The antibody in this run covered a patch of helices and loops on arsenate reductase. The surface was a mixed one, with several acidic side chains, a few basic ones, and a scattering of alanines, leucines and isoleucines.

Target sequence: MTDFPVTIFHNPKCGTSRNTLAIIEAAGYAPTVVEYLKTGWTLEQLKDLAARTGVGARGLLRVKGTPAEELGLTDPAIADDAILAAMVEHPILVERPIVVTPKGAVLARPKERVLDVLDRQPPADAS

Starting antibody Fv: VH: EVQLVQSGAEVKKPGASVKVSCKASGFDIEEYMIHWVRQRPGQGLEWIGWIFDYQDKTMFDPKFQGKARITVDASISTAYLELSRLRSDDTAVYYCSRHSLAYWGQGTLVTVSS VL: AVVMTQTPLSLPVTLGQPASISCKSSQSLTSKGGIILLNWFQQRPGQSPKRLIYLASYRDSGVPDRFSGSGSGTDFTLKISRVEAEDLGVYYCWQGTHEPRTFGQGTKLEIK

Predicted complex (target, then binder):
Amino acid sequence: MTDFPVTIFHNPKCGTSRNTLAIIEAAGYAPTVVEYLKTGWTLEQLKDLAARTGVGARGLLRVKGTPAEELGLTDPAIADDAILAAMVEHPILVERPIVVTPKGAVLARPKERVLDVLDRQPPADAS
Amino acid sequence: EVQLVQSGAEVKKPGASVKVSCKASGFDIEEYMIHWVRQRPGQGLEWIGWIFDYQDKTMFDPKFQGKARITVDASISTAYLELSRLRSDDTAVYYCSRHSLAYWGQGTLVTVSS
Amino acid sequence: AVVMTQTPLSLPVTLGQPASISCKSSQSLTSKGGIILLNWFQQRPGQSPKRLIYLASYRDSGVPDRFSGSGSGTDFTLKISRVEAEDLGVYYCWQGTHEPRTFGQGTKLEIK
């Protein structure tokens, strides 16, 4: 039983996303797991996450395996609002995983970044 | 260096099928859209369609629906264009391309003659 | 399908002089996010096409600065400030905003 809500925006086919979830569970949380490829994003949600993670729209942009370059989004002159609008239309354009807690939000790439938003740690490997 | 290397020229009779290959190097072919474009003798460029293998999606110009099939074999880094029920007016150079047509294969001449 | 209309279809030029090619689309090429997926291509005889301009106005790597693209909405222009012999060939506009993706008819750039 925990009173510290943890949400992970998760892609189960992504190793970093799975490993981040494992860290959260090892620290003793029962996170809310959102499969964003199924549920999609709203523009308001993406604006909030871009701000709260501190990486901005371009920092959330996933290029490999997505239509990002076909849509011209990799050009640095393209405005953040255009990137966010494309992410609503194509949820796969958003990097993963994103973790949200009462301490803040993080793009957990690398996975260890998740520890910045947890209020307890997984057990250290002491065997 | 991104490279797209296509299979050699083909000669076919009307009613036959052909399968043109496009081998990618310098990138993982399944992670990007691959386009096919044709150019009939003395004519302009015609967009056929694209495949995005990672998302299991294809798109075609309606005039090639049911005529063209686009596939990827990621294990050998190769995209294919298959054309069925060939006619003499399918004689053309066929190109594969990537990145909103930034990178082009060398083209494959398909000749359909009786 | 979006129709891409190029004018002129044949453009005779004198080397060292400017050239200008128009491309007009039957629908706006501006996406919901404000991106204009309009590209220009050059095809020299016997060669594969080569992309010159992407996003209406950005030159690809290695493209000389005598080439420039401009326009918005439905009206686009490719300019060559001083035509050189290596510039002779056929030029195409292409749109990626709408499915199916479509080319213009081509403009042949040739000596007078």
């Amino acid at each position: 039983m925990t009173d510290f809500p943890v949400t992970i925006f998760h892609n189960p086919k992504c190793g970093t996303s799975r490993n981040t979830l494992a860290i959260i569970e090892a620290a003793g949380y029962a996170p809310t797991v959102v499969e964003y490829l199924k549920t999609g994003w709203t523009l308001e949600q993406l604006k909030d996450l871009a701000a709260r993670t501190g990486v901005g729209a371009r920092g959330l942009l996933r290029v490999k395996g997505t239509p990002a370059e076909e849509l011209g989004l990799t050009d640095p002159a393209i405005a953040d609002d255009a990137i966010l609008a494309a992410m609503v239309e194509h949820p796969i354009l958003v990097e993963r995983p994103i973790v949200v807690t009462p301490k803040g939000a993080v793009l957990a790439r690398p996975k260890e970044r998740v520890l910045d938003v947890l209020d307890r740690q997984p057990p250290a490997d002491a065997s | 260096e991104v490279q797209l290397v296509q299979s050699g020229a083909e000669v076919k009779k009307p009613g036959a099928s052909v399968k043109v290959s496009c081998k990618a190097s310098g990138f993982d072919i399944e992670e990007y859209m691959i386009h096919w474009v044709r150019q009939r003798p003395g004519q302009g460029l015609e967009w056929i369609g694209w495949i995005f293998d990672y998302q299991d999606k294809t798109m075609f110009d309606p005039k090639f629906q049911g005529k063209a099939r686009i596939t990827v074999d990621a294990s050998i880094s190769t995209a294919y264009l298959e054309l069925s029920r060939l006619r003499s007016d399918d004689t053309a150079v066929y190109y594969c391309s990537r990145h909103s047509l930034a990178y082009w294969g060398q083209g494959t001449l398909v000749t359909v003659s009786s | 399908a979006v129709v891409m209309t190029q004018t002129p279809l044949s453009l005779p030029v004198t080397l060292g002089q400017p050239a200008s090619i128009s491309c007009k689309s039957s629908q706006s090429l501006t996406s919901k996010g404000g991106i204009i997926l309009l590209n220009w291509f050059q095809q020299r005889p016997g060669q594969s096409p080569k992309r010159l301009i992407y996003l209406a106005s950005y030159r690809d790597s290695g493209v000389p600065d005598r080439f420039s693209g401009s326009g918005s909405g439905t009206d686009f222009t490719l300019k060559i400030s001083r035509v050189e012999a290596e510039d002779l060939g056929v030029y195409y506009c292409w749109q990626g905003t709408h499915e199916p993706r479509t080319f213009g008819q081509g403009t042949k750039l040739e000596i007078k």

All structures and outcomes here came from a structural model, so they are plausible but untested predictions. Each round changed the best design so far, called the template. Antibody residues carry H: or L: for the heavy or light chain, and unprefixed residues belong to the target. Numbering runs sequentially along each chain.

## Round 1: H:Y54E and L:L37H

H:Tyr54 hydrogen-bonded to Arg62 and rested against Gly65, while L:Leu37 lay against Leu71. Versus the template, the variant with H:Y54E and L:L37H was predicted to bind far worse. It could not be placed reliably on the target. Histidine may have suited Leu71 poorly, or an extra negative charge may have been unwelcome on this largely acidic surface.

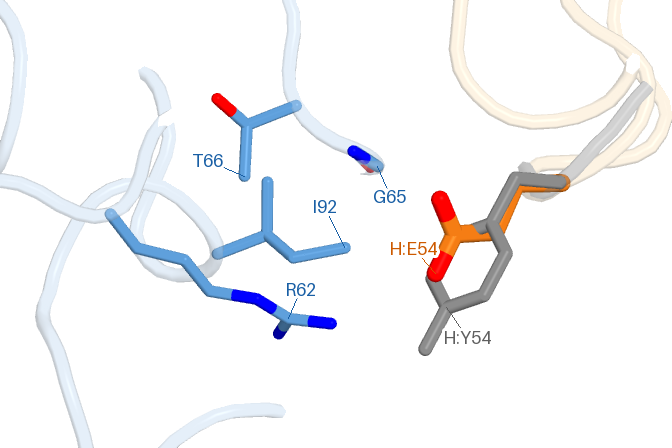
H:Y54E laid onto the template's pose near Arg62 and Gly65, with the old side chain gray, the new one orange and target residues blue. These views use one predicted model apiece and draw its polar contacts as dashes; the text counts only contacts that most of the models share.

## Round 2: H:M33Y and L:G33Q

H:Met33 sat against Glu70, and L:Gly33 only grazed Ala85. The H:M33Y and L:G33Q variant had much weaker predicted binding than the template. Its position on the target was uncertain, so the contacts offered no explanation, and neither change could be blamed individually.

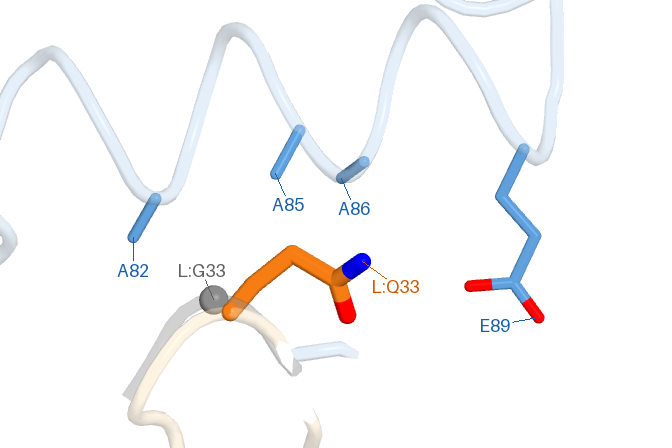
L:G33Q laid onto the template's pose, beside Ala85, Ala86 and Glu89.

## Round 3: H:F52R and H:Q55L

In CDR-H2, H:Phe52 covered Gly65 and Thr66, while H:Gln55 brushed those two, Pro67 and Ile92. With H:F52R and H:Q55L, the antibody's modelled hold loosened sharply. No dependable pose emerged. A flat ring can lie closely over the exposed backbone at a glycine, and a flexible, charged arginine was perhaps a poor substitute.

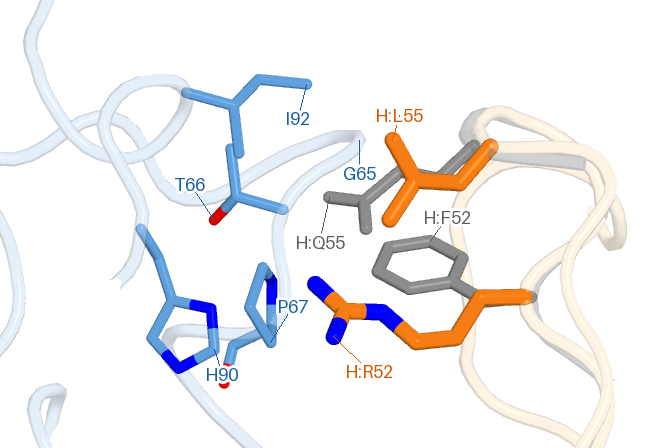
H:F52R and H:Q55L laid onto the template's pose, near Gly65, Thr66 and Pro67.

## Round 4: L:I35V and L:L37Y

In CDR-L1, L:Ile35 lightly touched Leu71, Leu73 and Ala82, and L:Leu37 pressed on Leu71. Compared with the template, the design with L:I35V and L:L37Y was expected to bind worse. Its pose was also uncertain. Both replacements of L:Leu37 had now appeared in losing pairs, hinting that leucine against leucine was a useful hydrophobic fit.

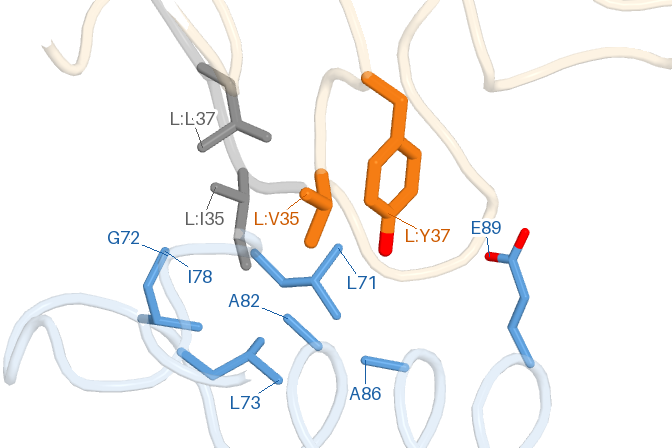
L:I35V and L:L37Y with Leu71, Leu73, Ile78 and Ala82.

## Round 5: H:H35K and L:G33F

H:His35 hydrogen-bonded to Glu70, and L:Gly33 scarcely reached Ala85. For the H:H35K and L:G33F variant, computed binding was stronger than the template's, and it became the new template.

H:Lys35 formed a salt bridge with Glu70, and L:Phe33 spread across Ala85, Ala86, Glu89 and His90. Elsewhere, L:Lys32 gained a salt bridge to Glu89 and H:His99 a hydrogen bond to Glu69, while H:Ser100 lost some of its hydrogen bonding to Glu70. The small alanines plausibly left a shelf for the ring, though this round could not divide the credit.

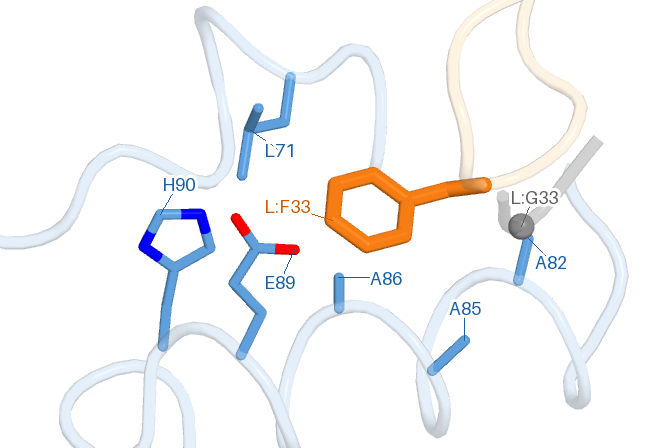
L:G33F beside Ala85, Ala86, Glu89 and His90.

## Round 6: H:E31D and H:F52E

H:Glu31 leaned on Lys64 and shared a backbone hydrogen bond with Gly65, while H:Phe52 lay over Gly65, Thr66 and Pro67. With H:E31D and H:F52E, the predicted grip became far looser, and the antibody had no reliable placement. As in round 3, a charged residue had replaced the phenylalanine, so lost ring packing was a reasonable suspect.

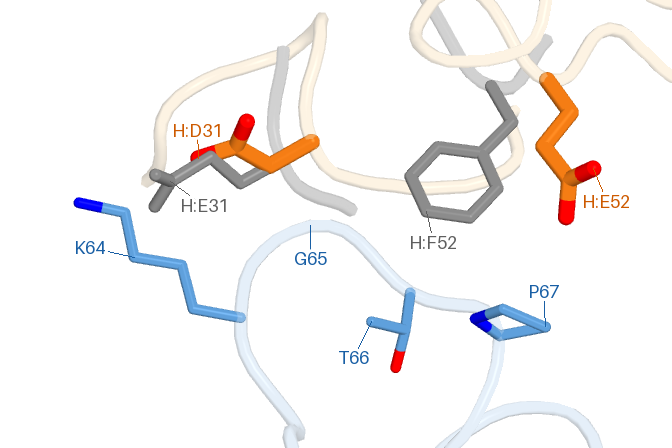
H:E31D and H:F52E along Lys64, Gly65, Thr66 and Pro67.

## Round 7: H:S100K

H:Ser100, in CDR-H3, made a backbone hydrogen bond to Glu70. Versus the template, H:S100K was predicted to bind worse. The lysine lay against Glu70 and formed a salt bridge with Asp75, and L:Phe33 picked up Leu71, but the backbone bond was gone. Fitting a long side chain here apparently cost more than the new charge pair repaid.

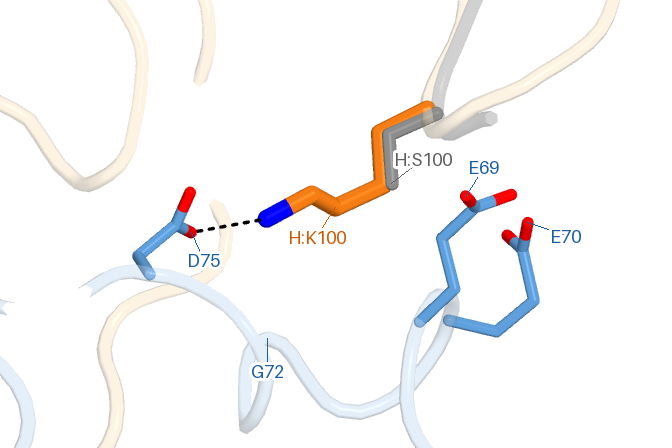
H:S100K among Glu69, Glu70, Gly72 and Asp75.

## Round 8: H:Y32E and H:R98Y

H:Tyr32 contacted Lys64 and Glu69, and H:Arg98 formed a salt bridge with Glu69. The variant carrying H:Y32E and H:R98Y showed far weaker modelled binding than the template. No trustworthy pose was found. Together the changes removed a positive partner of Glu69 and put a negative charge nearby, probably turning attraction into repulsion.

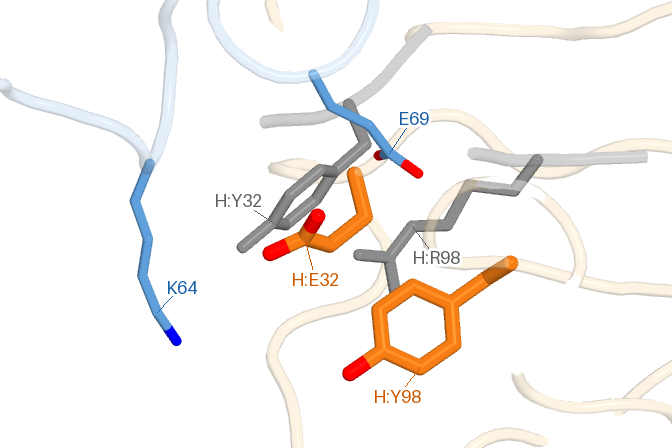
H:Y32E and H:R98Y with Lys64 and Glu69.

## Round 9: H:H99Y and L:F33L

H:His99 touched and hydrogen-bonded to Glu69, while L:Phe33 covered Ala85, Ala86, Glu89 and His90. With H:H99Y and L:F33L, the computed hold slackened greatly. The pose was too doubtful to read contacts from. Leucine kept the hydrophobic character but may have lacked the ring's breadth, or tyrosine may have fitted badly beside Glu69.

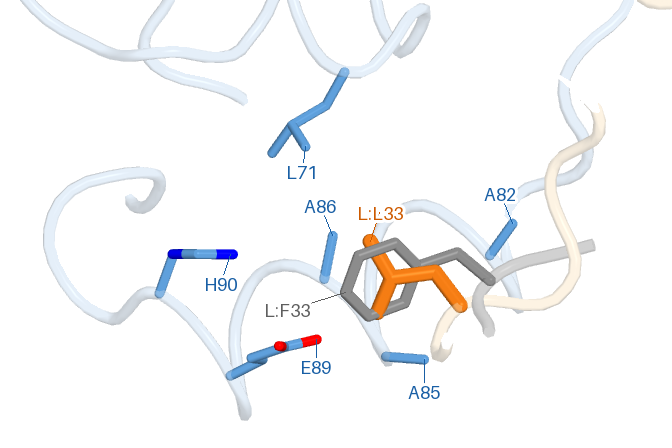
L:F33L near Ala85, Ala86, Glu89 and His90.

## Round 10: H:M33Y and H:H99K

H:Met33 still rested on Glu70, and H:His99 lay against Glu69 and hydrogen-bonded to it. Against the template, the pairing of H:M33Y and H:H99K was predicted to bind better, and both changes were carried forward.

H:Tyr33 reached Pro67 as well as Glu70, while H:Lys99 stayed against Glu69 without the hydrogen bond. Aromatic rings stack well on proline, and a positive charge probably suited the acidic surroundings. H:M33Y had also been part of round 2's heavy loss, with a different partner and template, so a losing pair need not condemn both members.

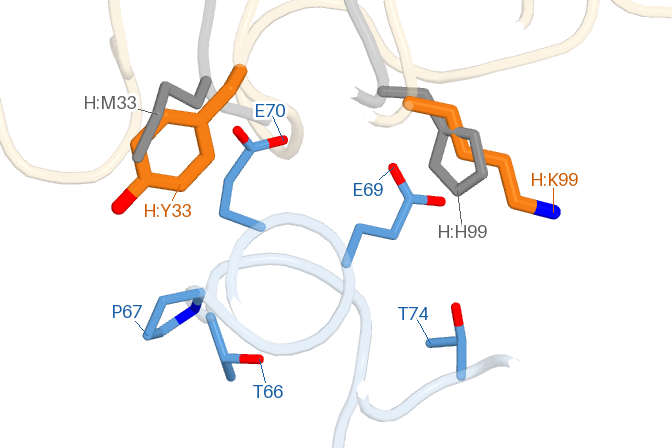
H:H99K and H:M33Y with Pro67, Glu69 and Glu70.

## Round 11: H:Y33Q and H:K35R

H:Tyr33 spanned Pro67 and Glu70, and H:Lys35 made a salt bridge to Glu70. Predicted binding of the H:Y33Q and H:K35R variant was much weaker than that of the template. H:Arg35 preserved the salt bridge, and H:Gln33 still met Glu70 but no longer Pro67. The lost proline contact may have mattered, as may arginine's greater bulk.

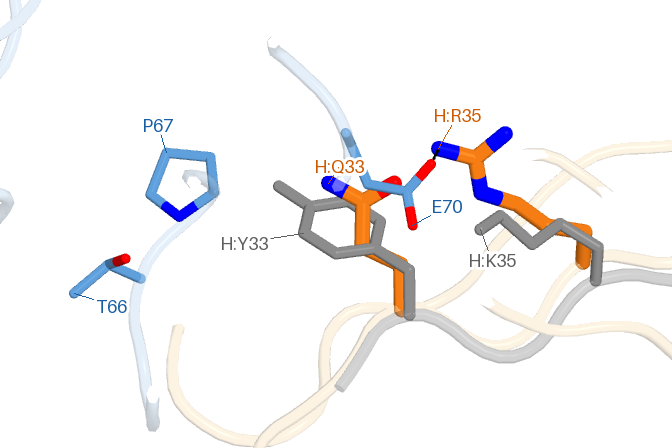
H:Y33Q and H:K35R beside Thr66, Pro67 and Glu70.

## Round 12: H:E31Y and H:Y54R

H:Glu31 touched Lys64 and bonded backbone to backbone with Gly65, while H:Tyr54 rested on Gly65 and hydrogen-bonded to Arg62. With H:E31Y and H:Y54R, the modelled hold was essentially unchanged, and the template stayed.

H:Tyr31 kept the old contacts and added packing against Gly65, whereas H:Arg54 lost Arg62 and only skimmed Gly65. Either a gain offset a loss, or neither side chain contributed much.

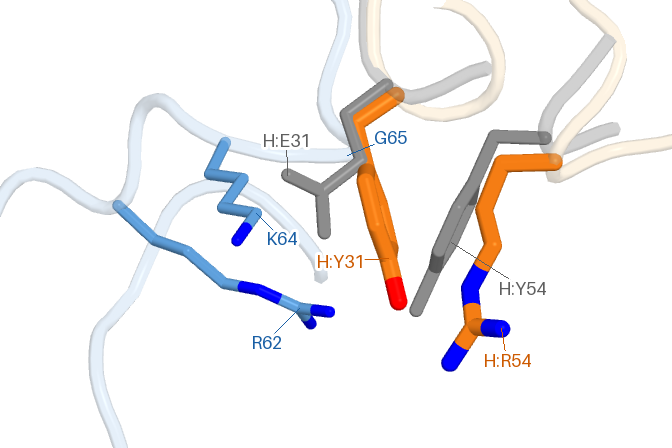
H:E31Y and H:Y54R around Arg62, Lys64 and Gly65.

## Round 13: H:K99L and L:F33N

H:Lys99 lay along Glu69, and L:Phe33 contacted Leu71, Ala85, Ala86, Glu89 and His90. Relative to the template, the design with H:K99L and L:F33N was expected to bind far worse.

The pose shifted. H:Leu99 still touched Glu69 but offered no charge. L:Asn33 kept both alanines and hydrogen-bonded to the backbone of Ala86, yet lost Leu71, Glu89 and His90. That bond seemingly could not make up for the missing ring, the missing charge, or both.

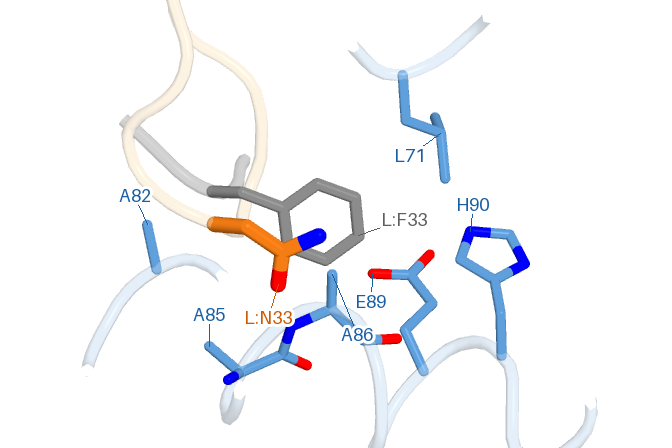
L:F33N with Leu71, Ala85, Ala86, Glu89 and His90.

## Round 14: H:K35H

H:K35H restored the starting histidine where H:Lys35 had formed a salt bridge with Glu70. This variant's computed binding was stronger than the template's, and the change was kept.

H:His35 hydrogen-bonded to Glu70 again. With L:Arg101 also available to pair with that glutamate, a compact, probably neutral histidine may have been cheaper to bury than lysine. This suggested that round 5's gain had come from L:G33F, although the surrounding residues had changed since.

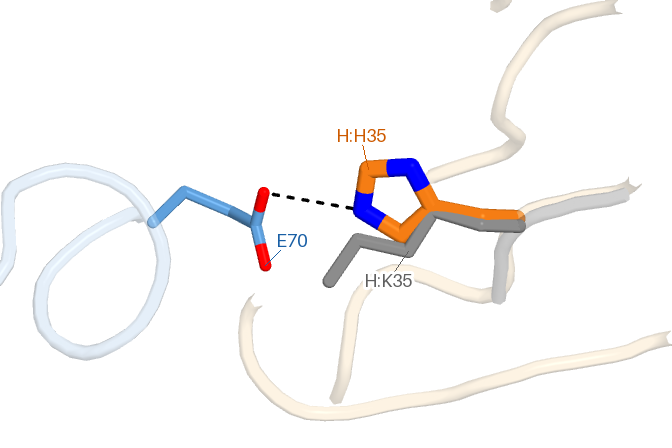
H:K35H next to Glu70.

## Round 15: L:Y58K

L:Tyr58, in CDR-L2, rested against Ala77. With L:Y58K, the predicted hold stayed about the same, and the template was retained. The lysine made only glancing contact with Asp75 and Ala77 and formed no salt bridge, suggesting that this position contributed little.

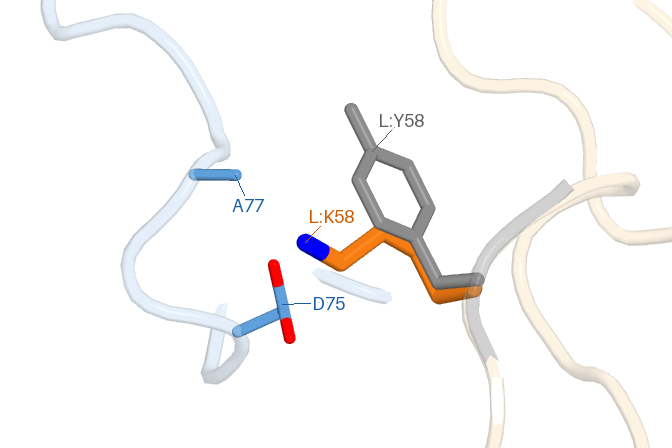
L:Y58K near Asp75 and Ala77.

## The final design

The best design was the one from round 14, which differed from the start by H:M33Y, H:H99K and L:G33F. It was predicted to bind far better than the starting antibody, and its interface was modelled with confidence.

Final sequence: VH: EVQLVQSGAEVKKPGASVKVSCKASGFDIEEYYIHWVRQRPGQGLEWIGWIFDYQDKTMFDPKFQGKARITVDASISTAYLELSRLRSDDTAVYYCSRKSLAYWGQGTLVTVSS VL: AVVMTQTPLSLPVTLGQPASISCKSSQSLTSKFGIILLNWFQQRPGQSPKRLIYLASYRDSGVPDRFSGSGSGTDFTLKISRVEAEDLGVYYCWQGTHEPRTFGQGTKLEIK

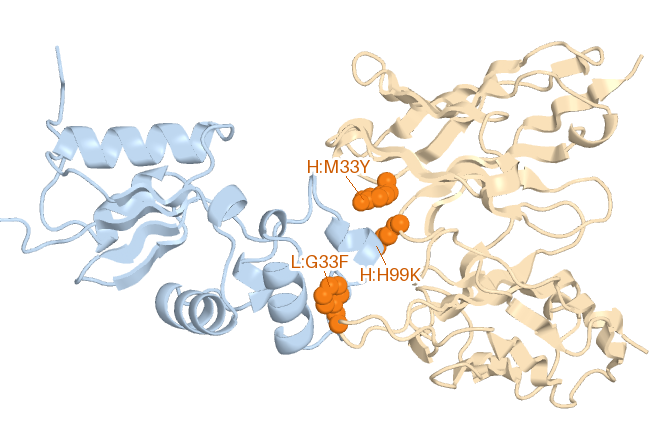
The final complex, with the target pale blue, the antibody pale orange and side chains that differ from the start as orange spheres.

## What this target wanted

The predictions favored positive and hydrogen-bonding partners for the target's acids: H:Arg98 and H:Lys99 at Glu69, L:Arg101 and H:His35 at Glu70, L:Tyr54 at Asp75, and L:Lys32 at Glu89. They also favored aromatic rings, with H:Phe52 over Gly65 and Thr66, H:Tyr33 on Pro67, and L:Phe33 across Ala85 and Ala86, while L:Leu37 supplied a hydrophobic partner for Leu71. Most of these positions were changed only in pairs, and some never, so their individual roles remained inferences.

Designs that gave up those rings, replaced L:Leu37 or added acidic residues all fared worse in the model. Extra positive charge was no guarantee either: serine at H:100 and histidine at H:35 were each predicted to outperform lysine, even though lysine made a salt bridge in both places. At those two positions beside Glu70, the predictions favored a compact, polar side chain.